# Changes to a minibinder against transcription elongation factor GreA

The target was transcription elongation factor GreA from the SAR202 cluster.

Target sequence: MAEPTYLTSEGLAKLREEAEVFRTARRQGVAARIQRANSIGGTVDNAEYEEAKKEQAFIEGHILDLAKIINNAKIIDTSRKPSGVVQIGSKVKVLNQNKNIQVVYQILGSPETNPSKGRISNLSPIGSALLGKQIGDVAVVQVPAGTINLEILEIK

Starting binder: DDEFEPKLYDLEDAAVIADSEEELEELLKEAKKVYKKAKKEGASPYLLIRYEKLIKVFKKLIKKRRNQ

Predicted starting complex, target first:
Amino acid sequence: MAEPTYLTSEGLAKLREEAEVFRTARRQGVAARIQRANSIGGTVDNAEYEEAKKEQAFIEGHILDLAKIINNAKIIDTSRKPSGVVQIGSKVKVLNQNKNIQVVYQILGSPETNPSKGRISNLSPIGSALLGKQIGDVAVVQVPAGTINLEILEIK
Amino acid sequence: DDEFEPKLYDLEDAAVIADSEEELEELLKEAKKVYKKAKKEGASPYLLIRYEKLIKVFKKLIKKRRNQ
Repeated sequence: MAEPTYLTSEGLAKLREEAEVFRTARRQGVAARIQRANSIGGTVDNAEYEEAKKEQAFIEGHILDLAKIINNAKIIDTSRKPSGVVQIGSKVKVLNQNKNIQVVYQILGSPETNPSKGRISNLSPIGSALLGKQIGDVAVVQVPAGTINLEILEIK
Repeated sequence: DDEFEPKLYDLEDAAVIADSEEELEELLKEAKKVYKKAKKEGASPYLLIRYEKLIKVFKKLIKKRRNQ
């Protein structure tokens, strides 16, 4: 059972473009690396082979993740509220009402996240709860530590 | 297979909202535990790499807190 991902049309186009780059240039490049590393009996350049296999796994997994997002996307209509709706790529300032602190999240297409910089996945509990919300809304998010309430203060 | 990816997202979110060194240490422990289980159960290399990156993020965040 697939969960929907809420995207703008621009966000969906960006994800499709990224998927195409990965399917073509990135996939073919790593395949060539593996072939070269393996062409002399598979043992001559073990470090390069192992590194290339790790990169291949990342590329193939990223392609699958992008396909899931694209296939399950629901388009957010931003024509009525073009500046006030959280979407992929948005930087969202929230008030964490539980800790009474302000936090900035940037919501990204999975899986290229960086939690140390506040960049979270649209598929995470926080990211999914923020998508489609407007300034003044309160997102109620279930996390392993309990329930948190995030009031949306700004959307950029 | 599918049980480890949702836990990864949970841990990533927890990394963003954690506000103490103790919280981060607990999350690092949990991330390492899940990573080892996923590796033993044959999770995809892609998923294992994502866990490795997350573990590095936790270590970085802990080090940053200790320097304050």

All structures and binding effects reported here are model predictions, and experiments might show otherwise.

## E to D at position 5

The variant with E to D at position 5 was predicted to bind about as tightly as the starting design, which remained the working design. E5, in the binder's first helix, lay near the like-charged target residue D65. The shorter D5 kept the negative charge and made no stable contact.

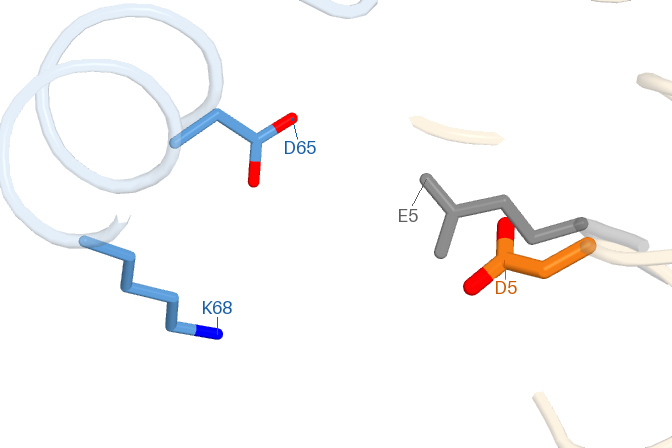
E to D at position 5 near target D65 and K68, with the old side chain gray, the new one orange and target residues blue. The close-ups each come from a single predicted structure, whose polar contacts are dashed; a bond that most other predictions lack is treated as absent in the text.

## Y to K at position 46

Changing Y to K at position 46 hurt predicted binding. Y46, in the binder's third helix, had rested against target F58, G61, H62, D65 and P111 and hydrogen-bonded to D65. The variant could not be placed reliably. A flexible, charged chain was probably a poor substitute for the broad aromatic ring.

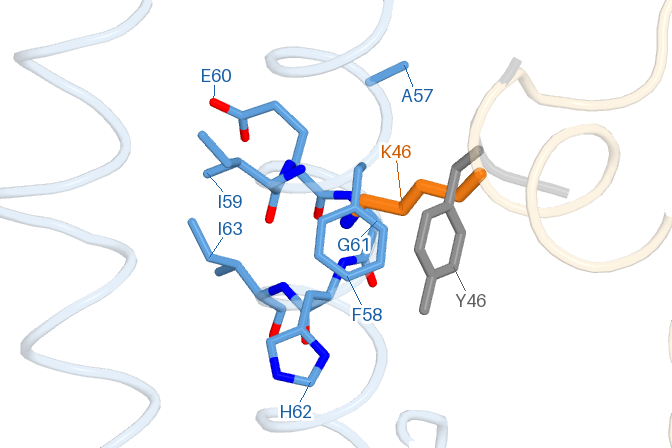
Y to K at position 46, overlaid on the earlier pose, with target F58, G61 and H62.

## E to D at position 5 and Y to D at position 46

Together, E to D at position 5 and Y to D at position 46 ranked below the working design in predicted binding. The binding mode became uncertain. Since D5 alone had been neutral, the likely cause was D46, which replaced the ring with a small acid where target D65 could repel it.

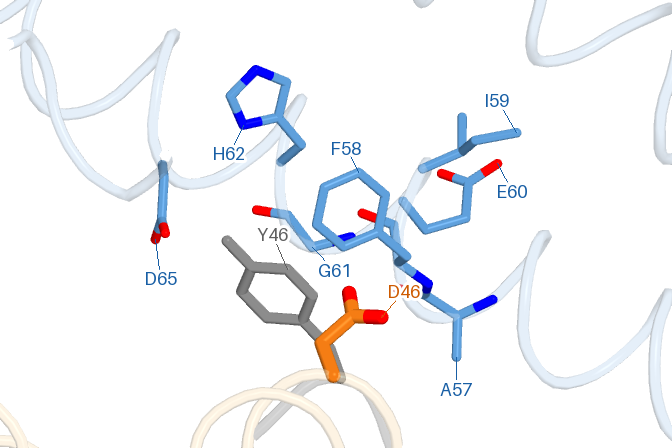
Y to D at position 46, overlaid on the earlier pose, with target F58, H62 and D65.

## D to V at position 10 and D to M at position 13

With D to V at position 10 and D to M at position 13, the binder was expected to bind less avidly. In the first helix, D10 had touched target P144, while D13 had hydrogen-bonded to target S124 and the backbone of I126. Neither nonpolar replacement could make comparable bonds. No dependable pose emerged, and the two effects were not separated.

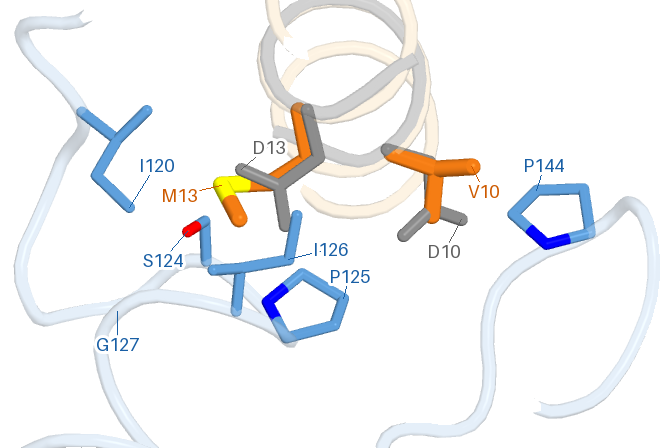
D to V at position 10 and D to M at position 13, overlaid on the earlier pose, with target S124, I126 and P144.

## E to N at position 5

For E to N at position 5, predicted binding held steady. The neutral N5 removed the like charge near target D65 but formed no lasting contact, suggesting that repulsion alone had cost little.

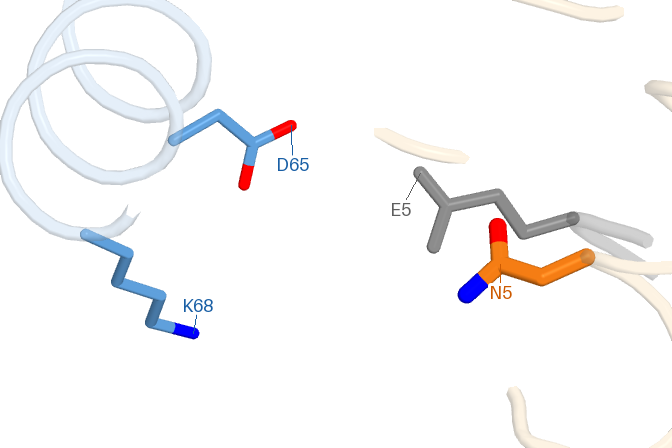
E to N at position 5, with target D65 and K68.

## Y to K at position 9 and L to F at position 61

The variant with Y to K at position 9 and L to F at position 61 was predicted to bind less tightly than the working design. Y9, in the first helix, had lain against target S121, L123 and S124, and L61, in the third, against target S116. Its placement was unreliable. Either losing the ring at 9 or adding bulk at 61 could have been responsible.

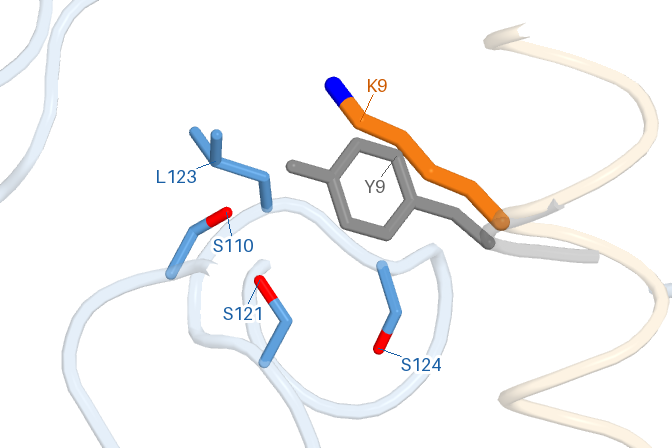
Y to K at position 9, overlaid on the earlier pose, with target S121, L123 and S124.

## D to W at position 13

Changing D to W at position 13 weakened predicted binding and left the pose in doubt. D13 had met the target at S124 and I126, where a loop runs into a helix. Exposed backbone NH groups at the start of a helix generally suit a small acid, and the bulky indole probably could not replace that bonding.

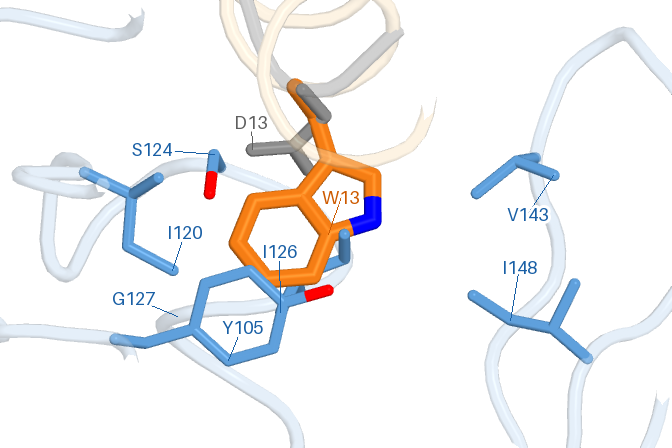
D to W at position 13, overlaid on the earlier pose, with target Y105, S124 and I126.

## E to D at position 23 and R to L at position 50

The predictions placed E to D at position 23 with R to L at position 50 below the working design. E23, in the second helix, had formed a salt bridge with target K99, and R50, in the third, had leaned on target P111. The complex was not modelled with confidence. Shorter reach at 23 or the loss of a long, basic chain at 50 might each explain this.

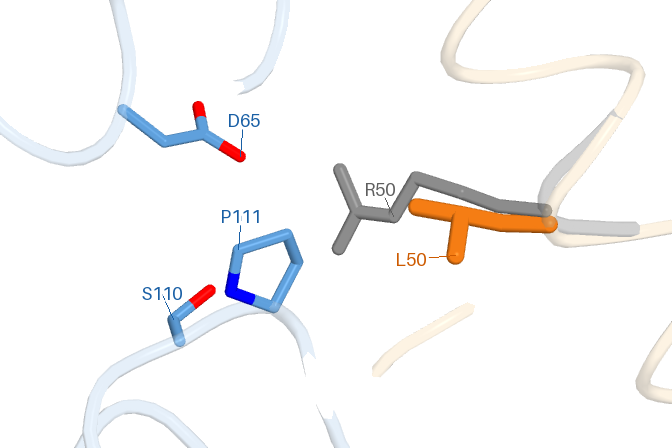
R to L at position 50, overlaid on the earlier pose, with target D65, S110 and P111.

## Y to E at position 46

With Y to E at position 46, the binder was expected to hold the target less firmly, and no clear pose resulted. K, D and E had now all lowered predicted binding here. Because both charges did so, the shared cause was probably loss of the ring's fit against the target helix carrying H62 and D65.

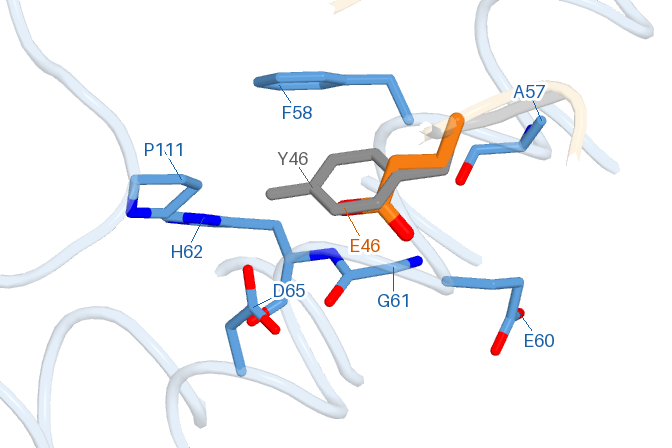
Y to E at position 46, overlaid on the earlier pose, with target F58, H62 and D65.

## E to M at position 5

For E to M at position 5, predicted binding was essentially unchanged. Like N5, M5 removed the charge near target D65 without gaining a persistent contact. Its nonpolar chain apparently found no surface to cover.

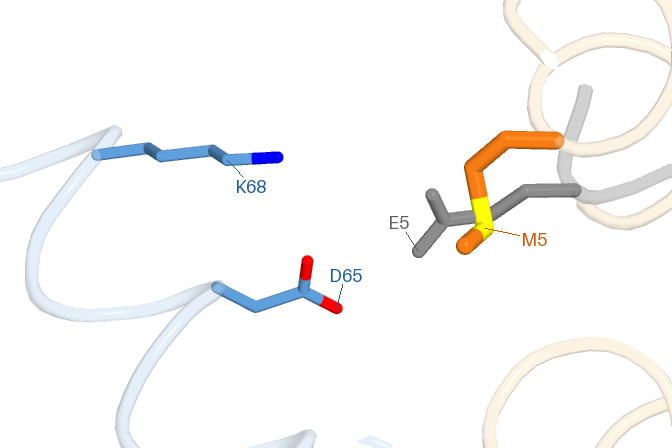
E to M at position 5, with target D65 and K68.

## D to L at position 13

The variant with D to L at position 13 was predicted to bind less tightly, with an uncertain pose. Leucine resembles aspartate in shape but has no side-chain hydrogen bonds to offer. The bonds to target S124 and I126 therefore seemed to matter more than nonpolar contact with I126, consistent with the M13 and W13 variants.

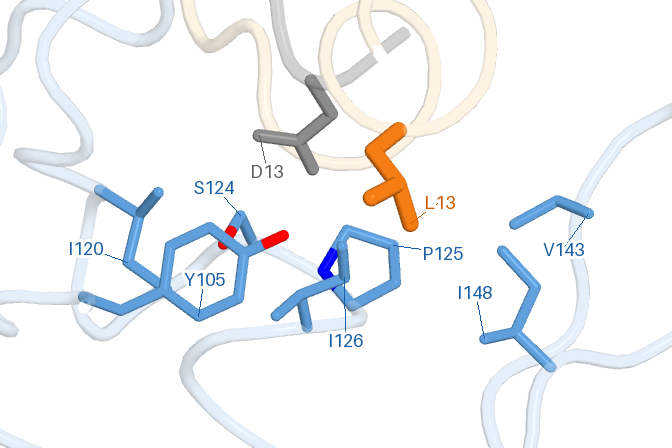
D to L at position 13, with target Y105, S124 and I126.

## E to R at position 5

Changing E to R at position 5 greatly strengthened predicted binding, and this variant became the working design. R5 itself made no stable contact. Elsewhere, binder P45 gained contacts with target F58, G61 and H62, while binder Y46 left F58 and G61 and binder I49 left target K54.

Since D, N and M had made little difference, the positive charge may have mattered, perhaps through longer-range attraction to target D65. The contacts did not establish how it led to the repacking of the third helix.

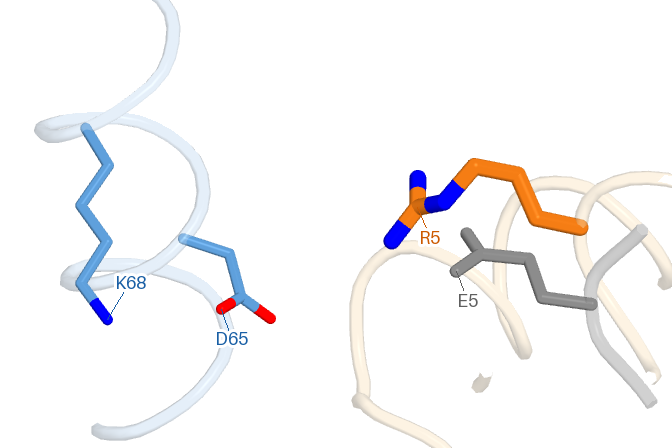
E to R at position 5, with target D65 and K68.

## E to P at position 12 and P to H at position 45

In predicted binding, E to P at position 12 with P to H at position 45 fell below the R5 working design. P12, in the first helix, still touched target T113 and P115 but lacked the hydrogen bond from E12 to T113. H45 retained the contacts with target F58, G61 and H62 and added a backbone hydrogen bond to D65. The lost bond, or helix strain from proline, may have outweighed that addition, although neither change was isolated.

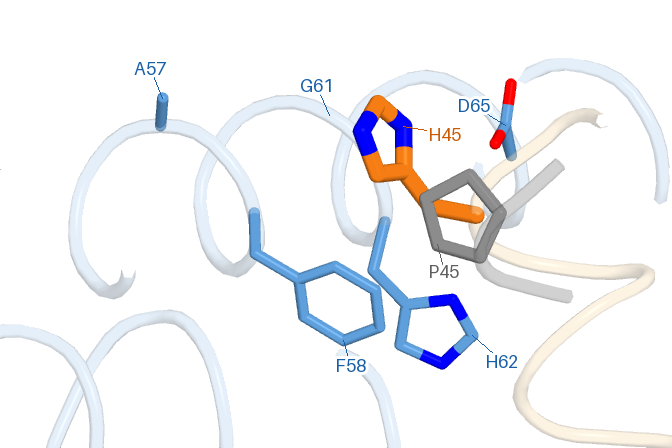
P to H at position 45, with target F58, G61, H62 and D65.

## V to A at position 16 and I to K at position 49

With V to A at position 16 and I to K at position 49, the binder was expected to bind far less avidly. A16, in the first helix, kept target P115 but lost Y105. K49, in the third, traded contacts with target F22, F58 and H62 for a salt bridge to E18, and neighboring binder L48 lost F58. The salt bridge apparently did not repay the lost hydrophobic packing, though each change's share was unknown.

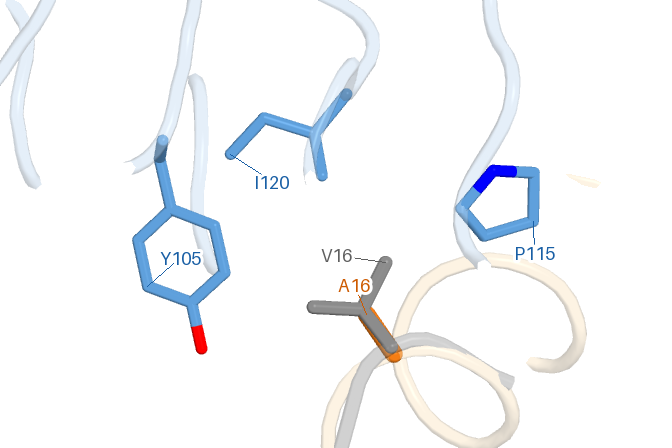
V to A at position 16, with target Y105, P115 and I120.

## D to P at position 2

For D to P at position 2, predicted binding deteriorated sharply. Neither residue, in the binder's N-terminal loop, engaged the target steadily, so direct contacts did not explain the result. Binder Y46 displaced P45 from target F58 and G61, partly undoing the earlier repacking. Binder R5 gained a salt bridge to target D65, which evidently did not guarantee a better outcome.

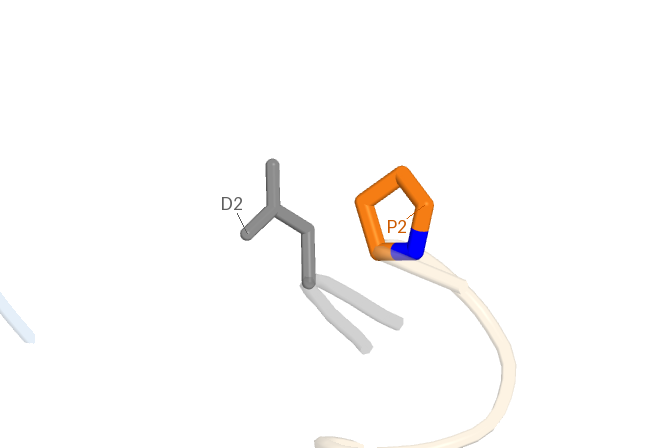
D to P at position 2, with no target residue near enough to be drawn.

## P to V at position 45

The variant with P to V at position 45 was predicted to bind much less tightly than the working design. V45 kept only target H62, losing F58 and G61. Binder D10, L48 and L61 also lost their respective contacts with target P144, F58 and S116. Proline's compact ring probably fitted the flat surface at G61 better than a branched chain did.

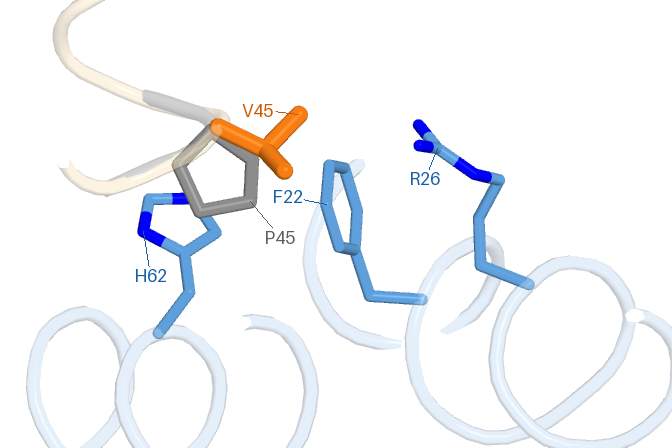
P to V at position 45, with the old binder overlaid on the new pose and target F22, R26 and H62.

## E to V at position 12

Changing E to V at position 12 severely hurt predicted binding, and the binder could not be positioned reliably. E12 had hydrogen-bonded to target T113 and lain against T113 and P115. Valine probably lacked both the reach and the polar tip that this target loop required.

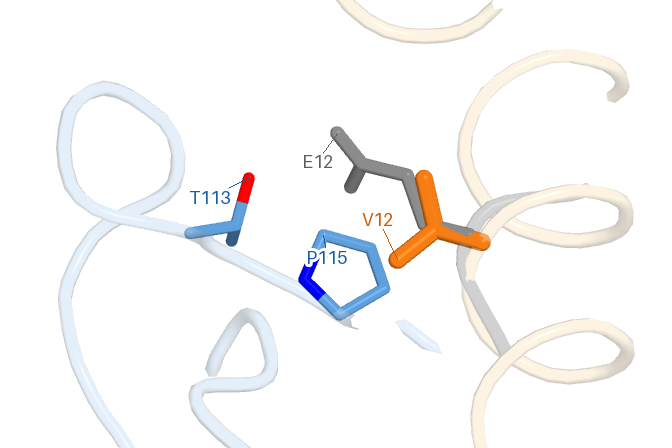
E to V at position 12, overlaid on the earlier pose, with target T113 and P115.

## E to M at position 12

The predictions placed E to M at position 12 far below the working design. M12 only grazed target P111, T113 and P115, and the binder shifted, with Y46 taking target F58 from P45. Methionine is about as long as glutamate, so the missing carboxylate and its bond to T113 seemed the likelier cause, as with P12 and V12.

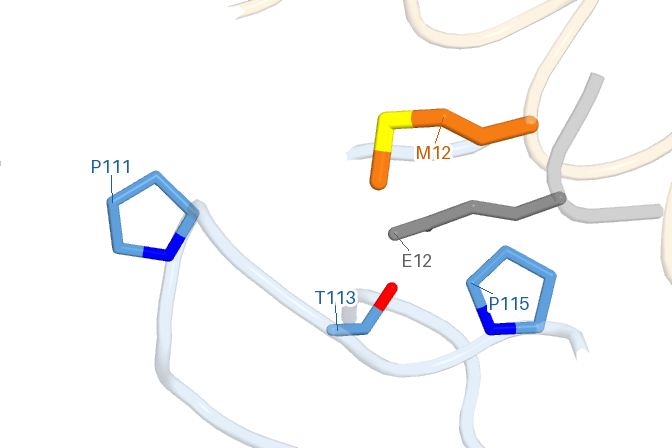
E to M at position 12, with target P111, T113 and P115.

## D to P at position 2 and E to K at position 30

With D to P at position 2 and E to K at position 30, the binder was expected to bind more avidly, and both changes were kept. Neither position contacted the target steadily before or after, leaving the gain unexplained by contacts. P2 alone had been strongly unfavorable, so K30, in the second helix, made the difference in that background, perhaps through overall charge or helix stability. K30 was not tested alone.

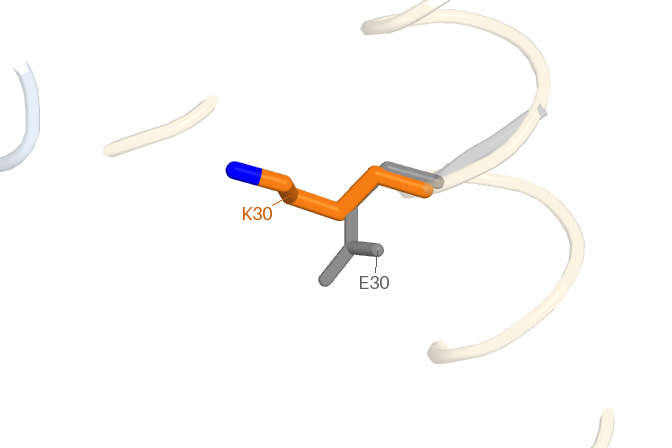
E to K at position 30, with no target residue near enough to be drawn.

## The final design and the target's preferences

The best design carried P2, R5 and K30. It had a confidently modelled interface and was predicted to bind far better than the starting design.

Final binder: DPEFRPKLYDLEDAAVIADSEEELEELLKKAKKVYKKAKKEGASPYLLIRYEKLIKVFKKLIKKRRNQ

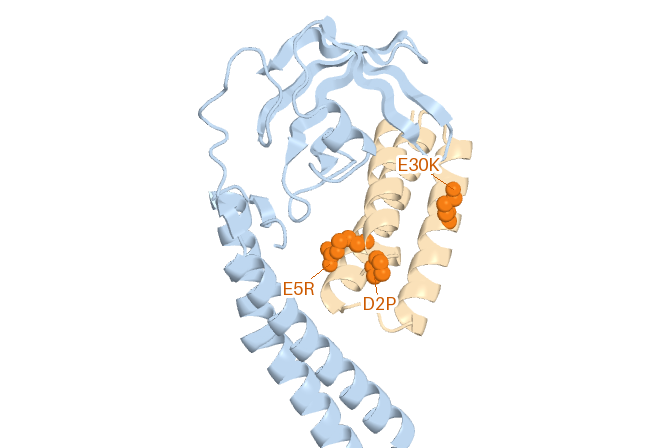
The whole final complex, with the target pale blue, the binder pale orange and the side chains that differ from the start as orange spheres.

In the binder's first helix, the predictions favored two acids: E12, bonded to target T113, and D13, bonded to target S124 and the I126 backbone. Around them, binder Y9 covered target S110, L123 and S124, and binder V16 covered target Y105 and P115. Binder I17 and D19 held target K99 through a backbone hydrogen bond and a salt bridge.

In the third helix, the predictions favored a compact P45 against target F58, G61 and H62, and an aromatic Y46 against target H62, D65, L66 and I69. Hydrophobic L48 and I49 covered target F58, while binder R50 hydrogen-bonded to target S110 and T113 and binder K53 paired with target E18. Support for keeping positions 9, 16, 49 and 50 came only from these contacts and from paired changes.

Outside the direct contacts, the predictions favored R at position 5 over acidic or neutral residues, and P2 only alongside K30. They argued against nonpolar residues at 12 or 13, valine at 45, charged residues at 46 and, less certainly, giving up hydrophobic packing for a new salt bridge.